Biochemist: The target is a DUF4347 domain-containing protein from Cyanophyceae: MTSIAAADAPPAFDAIASNKVSKQLVFIDTAVKDFLFLVRGVYPQIPVVLLYPHRDGVEQITRTLAHRSNIEAIHIVSPGEPGRVQLGGANLTIDSIASYTEPLWQWRRALAPDAEILIYGCRVAIDPAIAAVSVALLNRLHALTGAQVAASSHPTGNAALGGNWELDVSTGEIFTPLAFPPQVRNAYSGILA

The starting minibinder is: MTEENYHKLVKLYLSGKRSDEKVDRLNKYSKYLTDEKLEKVLDSDDDELFEEAIKFAEKEAKK

Predicted structure:
């Protein structure tokens, strides 16, 4: 696949100024193992925005979306653990999400009515209190943003490390393809933890 | 690492001017460099400066 090579295709990185018409965005937390590989690996037509470790990642996403409309999908690639997704300096959990009601509600303005949020991170859809799958965090995101939300109940990433790339838990039917082509998913050497 | 340095690191990686392995090493060990030293390395084409910074960072990581 030429999409992962540094060939003639323009890189998608830092596209806020250059691609305001894209209907999809990928947010990659720089704490993700080998995040550079994933930045290069996103389909070239989808803008990539970094989430920096010392800024609130919900606010970083909100600021990015404030200048967009009719976004059909956002992909959030971040370290995960049971019931928690790390977004820069913030940790989004069922307990913390109430603190983000206003910014998450604002995402609605940028998102299309049928928008989808795909969260790539290990075991985000596991409730740590019961060690079992729970859609509760995803339902809260859906209620606040209007988007259908998908996440994983298992390790996300390299198969040799016990991972896969399935987003097997969702608030509804998800139609958006993953942000990374199969060749990139197979070659990524890490786990999103 | 500063936001500007993350940007420079990604641009360096995507440009292909340095091997993927060198840039991956810089990223892995960057927390052992000051932001100022990392910026100088990212702004420079000097291979000796790059390798000296990496060796310093690797030595600091072993302490």

Structural biologist: All structures and binding outcomes here are computed, not measured.

Biochemist: What happens with binder valine 10 to isoleucine and tyrosine 13 to tryptophan?

Structural biologist: Val10 rests against target Phe13 and Leu36. Binder Tyr13 contacts target Leu36, Phe37 and Arg40, with a backbone hydrogen bond to Arg40. The calculation strongly disfavors this variant, and no reliable binding arrangement emerges. Both replacements are larger, so crowding is plausible.

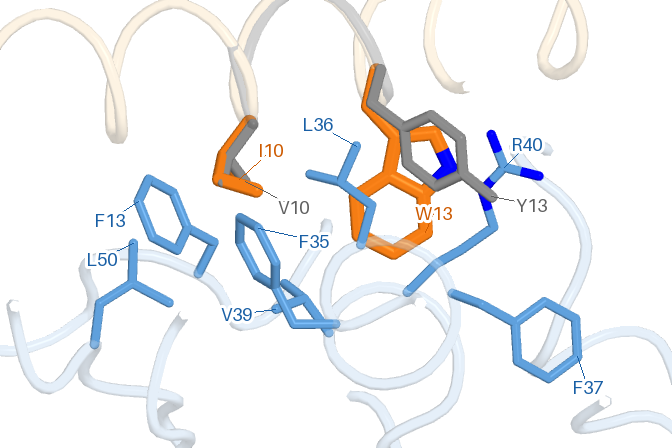
Valine 10 to isoleucine and tyrosine 13 to tryptophan near target Phe13, Leu36 and Arg40, with old side chains gray, new ones orange and target residues blue. The close-ups each come from a single predicted structure, whose polar contacts are dashed; the text counts only contacts that most of the models share.

Biochemist: And glutamate 3 to serine?

Structural biologist: Binder Glu3 lies against target Tyr52 and forms a salt bridge with Arg55. The swap is predicted to weaken binding greatly, leaving the binder's placement uncertain. Short, neutral serine probably cannot replace the charge pairing.

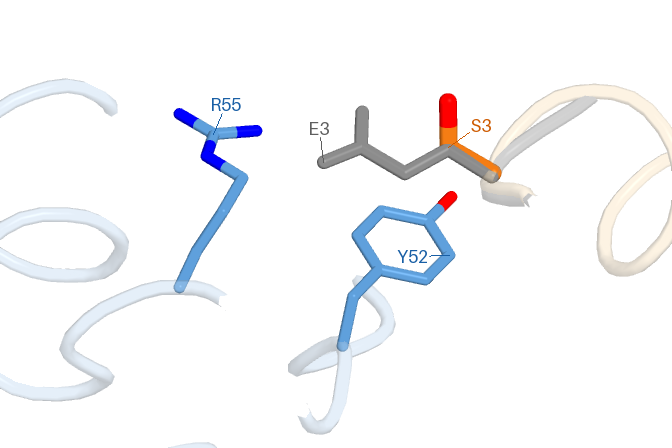
Glutamate 3 to serine beside target Tyr52 and Arg55.

Biochemist: What about glutamate 3 to leucine with leucine 9 to proline?

Structural biologist: Glu3 pairs with target Arg55, and Leu9 touches target Leu36. This variant is heavily disfavored, with no convincing complex. Leucine removes the charge and proline may disrupt the first helix; either could be responsible.

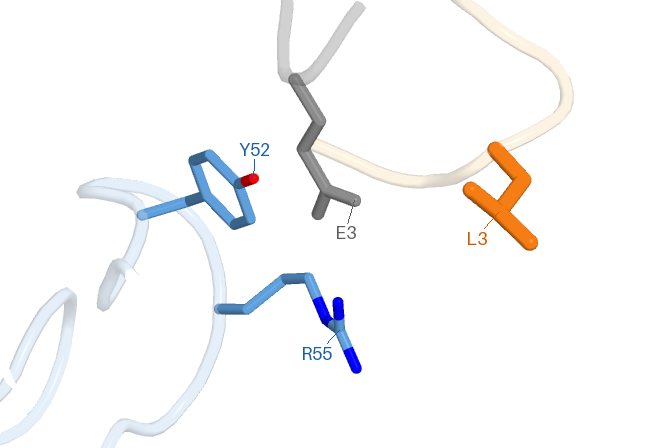
Glutamate 3 to leucine beside target Tyr52 and Arg55.

Biochemist: Tyrosine 13 to tryptophan with aspartate 20 to isoleucine?

Structural biologist: Both original residues engage target Arg40, Asp20 through a salt bridge from the second helix. Predicted binding weakens sharply, and the binder cannot be placed reliably. The swaps may disturb both the packing and the charge pairing around that arginine.

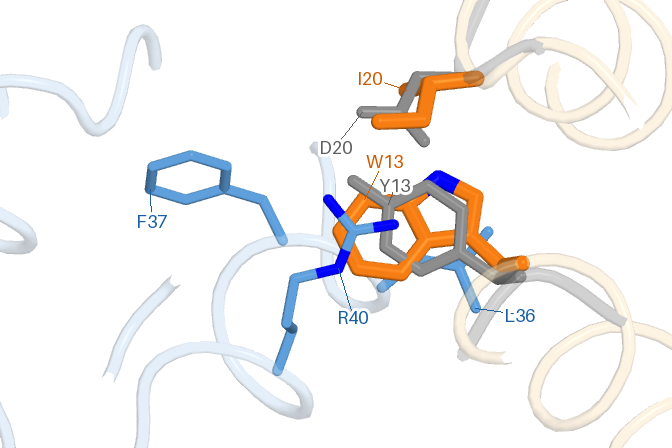
Tyrosine 13 to tryptophan and aspartate 20 to isoleucine near target Leu36, Phe37 and Arg40.

Biochemist: How about glutamate 3 to aspartate and aspartate 20 to proline?

Structural biologist: The original acids pair with target Arg55 and Arg40, respectively. The calculation strongly disfavors the combination and gives no dependable arrangement. Aspartate may be too short at position 3, while proline removes a charge and could distort the second helix.

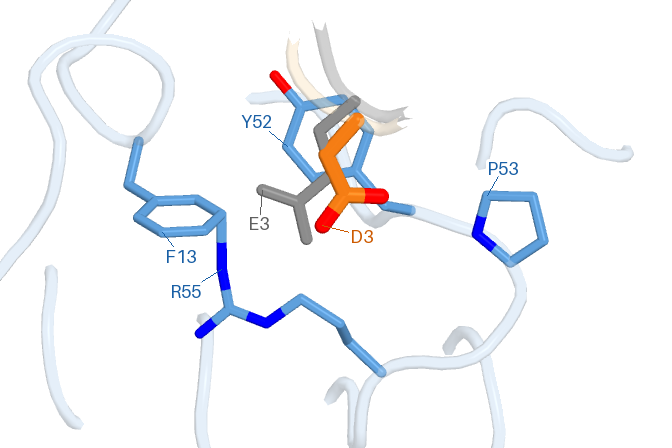
Glutamate 3 to aspartate near target Tyr52 and Arg55.

Biochemist: What does aspartate 24 to asparagine do?

Structural biologist: Binder Asp24 only grazes target Leu36. The swap is predicted to strengthen binding, so this variant becomes the parent sequence for further swaps. Asn24 lightly touches target Asp34 and Leu36. Removing a negative charge near Asp34 may relieve repulsion.

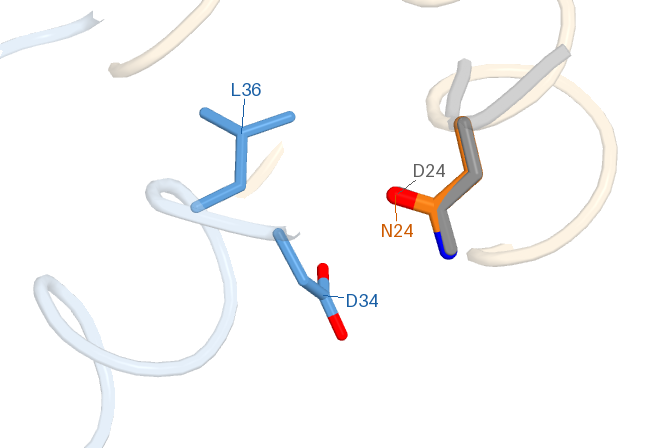
Aspartate 24 to asparagine beside target Asp34 and Leu36.

Biochemist: Then leucine 14 to methionine with asparagine 24 to phenylalanine?

Structural biologist: In the parent sequence, Leu14 leans on target Arg40, while Asn24 skims target Asp34 and Leu36. The pair is strongly disfavored, with no trustworthy placement. Phenylalanine may be too bulky for that partly polar edge, or flexible methionine may pack less well.

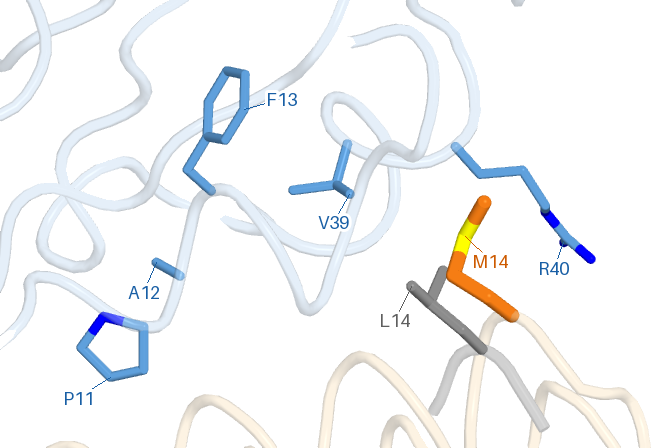
Leucine 14 to methionine near target Pro11, Phe13, Val39 and Arg40.

Biochemist: And tyrosine 6 to phenylalanine with aspartate 20 to arginine?

Structural biologist: Tyr6 nestles among target Thr30, Phe35, Tyr52 and Pro53, and Asp20 pairs with target Arg40. Binding is predicted to weaken greatly, and the geometry is uncertain. Arginine could repel Arg40, though losing tyrosine's hydroxyl may also matter.

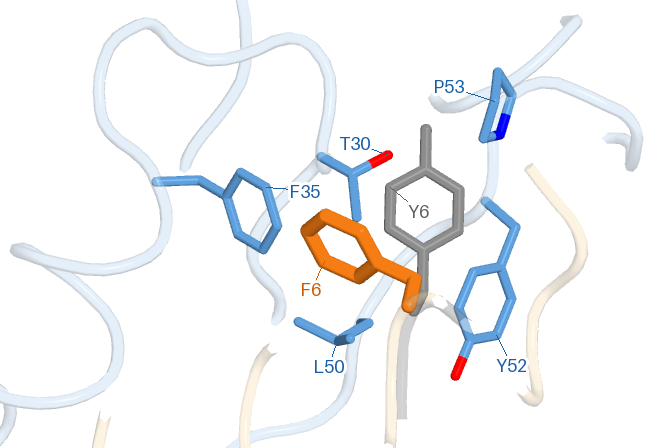
Tyrosine 6 to phenylalanine among target Thr30, Phe35, Tyr52 and Pro53.

Biochemist: What about tyrosine 6 to alanine alone?

Structural biologist: That removes the ring from the same target patch. The calculation heavily disfavors it and finds no clear binding mode. A methyl group probably cannot fill the space against target Phe35 and Tyr52.

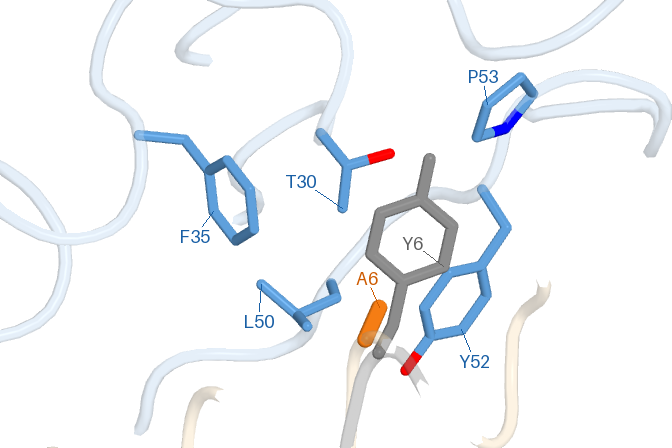
Tyrosine 6 to alanine among target Thr30, Phe35, Tyr52 and Pro53.

Biochemist: Lysine 11 to arginine and phenylalanine 50 to methionine?

Structural biologist: Lys11 contacts target Phe13 and forms a salt bridge with target Asp14. Binder Phe50, in the fourth helix, has no lasting target contact. The calculation favors this variant, and both swaps join the parent sequence. Arg11 keeps the Phe13 contact without the salt bridge, and Met50 makes no consistent contact, so the contacts don't explain the gain.

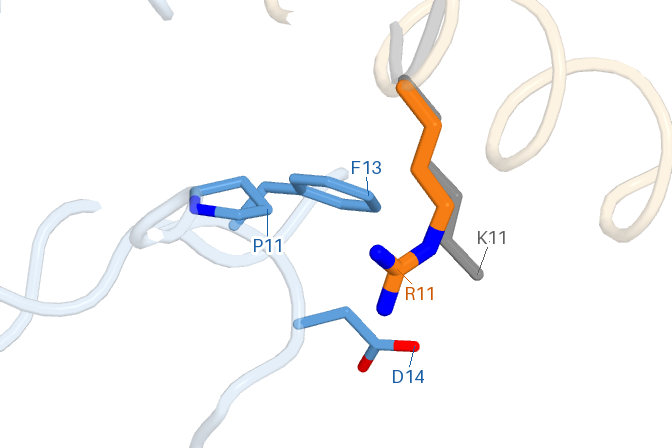
Lysine 11 to arginine near target Pro11, Phe13 and Asp14.

Biochemist: How do leucine 9 to isoleucine and aspartate 20 to glutamate fare?

Structural biologist: Leu9 sits against target Leu36, and Asp20 pairs with target Arg40. Together the swaps are predicted to weaken binding. Glu20 keeps the salt bridge, but Ile9 only brushes Leu36. Looser packing or the longer, more flexible acid could account for it.

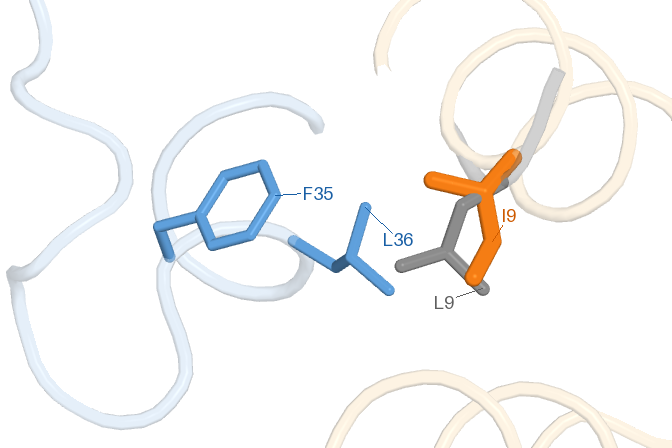
Leucine 9 to isoleucine beside target Phe35 and Leu36.

Biochemist: And valine 10 to tryptophan?

Structural biologist: Binder Val10 meets target Phe13 and Leu36. This swap is strongly disfavored, and no credible complex results. The large indole probably cannot fit where the helix lies close to the target.

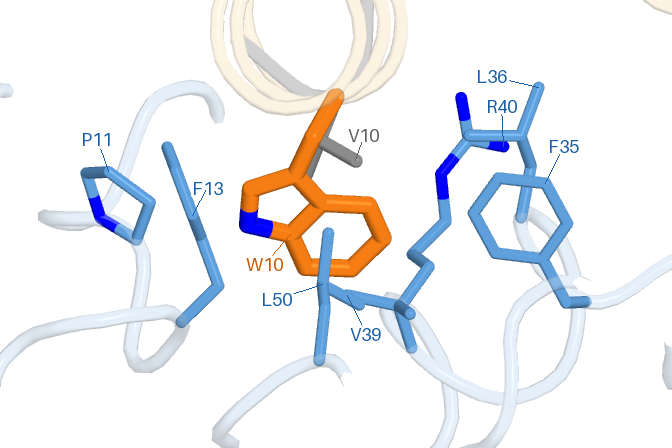
Valine 10 to tryptophan near target Phe13, Leu36 and Leu50.

Biochemist: What about histidine 7 to aspartate with asparagine 27 to serine?

Structural biologist: His7 touches target Phe13 and Tyr52, hydrogen bonding to the latter, while Asn27 rests on target Leu36. Predicted binding strengthens, and both swaps enter the parent sequence. Asp7 keeps the hydrogen bond and contacts target Pro11 and Phe13; Ser27 just grazes target Phe35 and Leu36. Binder Val10 gains target Leu50, while binder Leu14 loses Pro11. Aspartate may accept the hydrogen bond better, or the smaller side chains may let the helices settle differently.

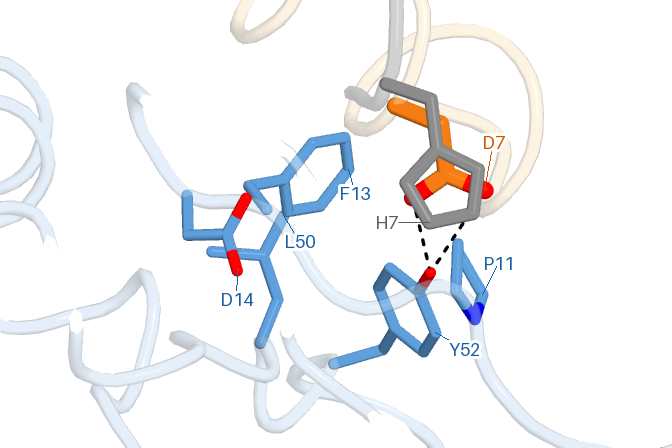
Histidine 7 to aspartate near target Pro11, Phe13 and Tyr52.

Biochemist: Glutamate 3 to glutamine with leucine 9 to isoleucine?

Structural biologist: Glu3 contacts target Tyr52 and pairs with Arg55, and Leu9 meets target Leu36. The calculation strongly disfavors this variant. Gln3 still touches Tyr52 but offers Arg55 only a hydrogen bond. Ile9 keeps the Leu36 contact, yet the binder shifts and its Val10 loses target Leu50. The missing charge is a likely contributor, though isoleucine may share the cost.

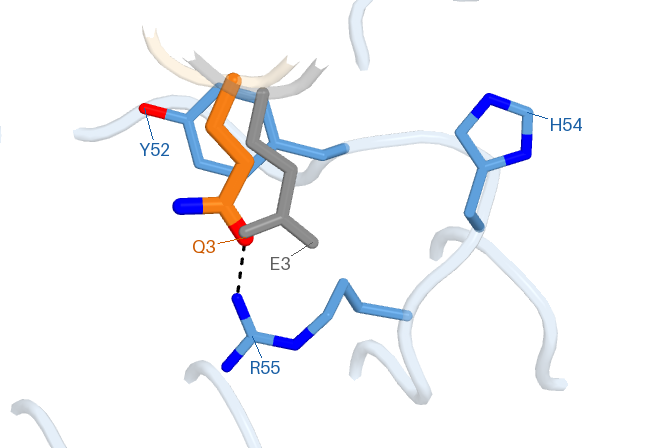
Glutamate 3 to glutamine beside target Tyr52, His54 and Arg55.

Biochemist: What happens with tyrosine 6 to methionine and aspartate 7 to tryptophan?

Structural biologist: Tyr6 occupies the patch around target Phe35, and Asp7 hydrogen bonds to target Tyr52. The swaps are predicted to weaken binding greatly, with no well-defined complex. Losing the ring at 6 or replacing a small acceptor with bulk at 7 could explain it.

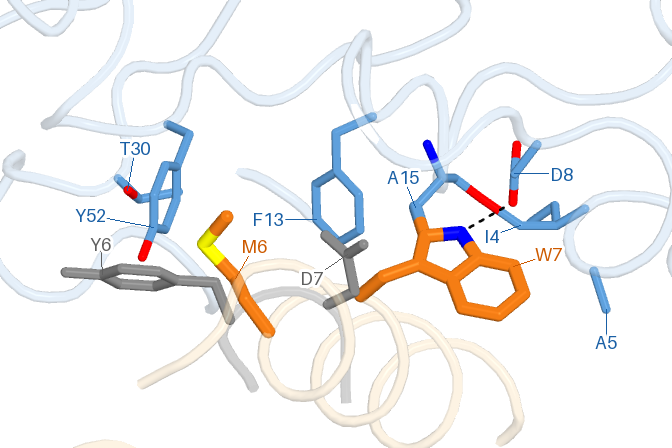
Tyrosine 6 to methionine and aspartate 7 to tryptophan near target Phe13, Thr30 and Tyr52.

Biochemist: And tyrosine 6 to phenylalanine with aspartate 7 to methionine?

Structural biologist: Both original residues engage target Tyr52, and Asp7 also touches target Pro11 and Phe13. This pair is heavily disfavored, and its placement stays unresolved. The ring survives, so the lost hydroxyl or carboxylate may matter, but their effects can't be separated.

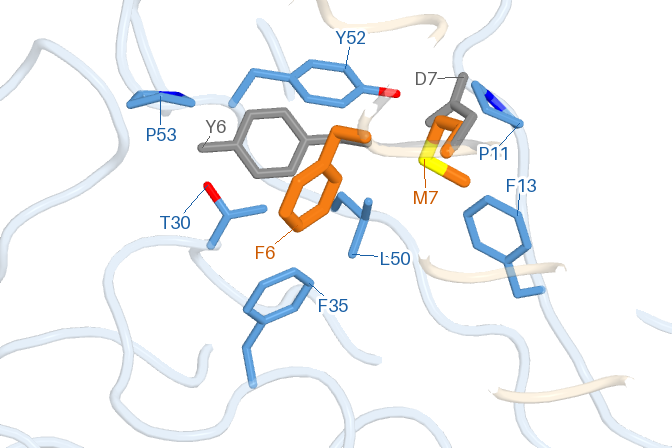
Tyrosine 6 to phenylalanine and aspartate 7 to methionine near target Phe13, Phe35 and Tyr52.

Biochemist: Which design comes out best overall?

Structural biologist: The one carrying histidine 7 to aspartate, lysine 11 to arginine, aspartate 24 to asparagine, asparagine 27 to serine and phenylalanine 50 to methionine. It is strongly favored over the start, with a confidently predicted interface.

Its sequence is: MTEENYDKLVRLYLSGKRSDEKVNRLSKYSKYLTDEKLEKVLDSDDDELMEEAIKFAEKEAKK

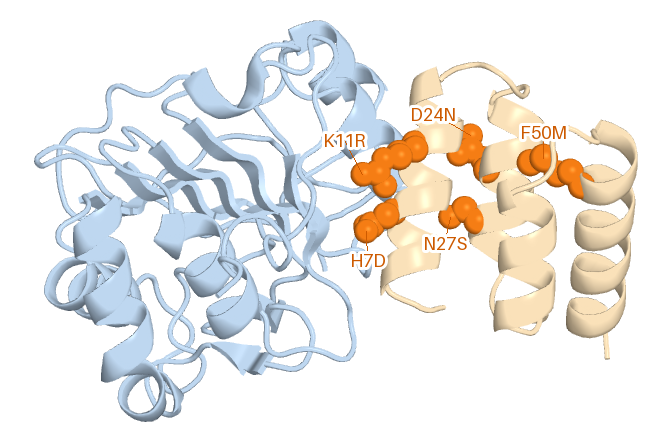
The final complex, with the target pale blue, the binder pale orange and side chains that differ from the start as orange spheres.

Biochemist: So what does this target want from a binder?

Structural biologist: The predictions favor a first helix with closely fitted hydrophobic side chains. Binder Tyr6 covers target Thr30, Phe35, Tyr52 and Pro53, Leu9 meets target Leu36, and compact Val10 fits against target Phe13 and Leu50. Binder Tyr13 and Leu14 both lie against target Arg40.

They also favor acids flanking that surface, Glu3 for target Arg55 and Asp20 for target Arg40, and neutral Asn24 near target Asp34. A small hydrogen bond acceptor at binder position 7 appears to suit target Tyr52, although Asp7 arrives with Ser27, as Arg11 does with Met50, so none earns credit alone.

Single swaps argue against serine at 3, alanine at 6 and tryptophan at 10. Paired swaps suggest, less directly, avoiding helical prolines, tryptophan at 13 and loss of the acid at 20. Even conservative swaps at the main contacts are disfavored in the combinations tried, so the predictions favor preserving that core and adjusting its edges.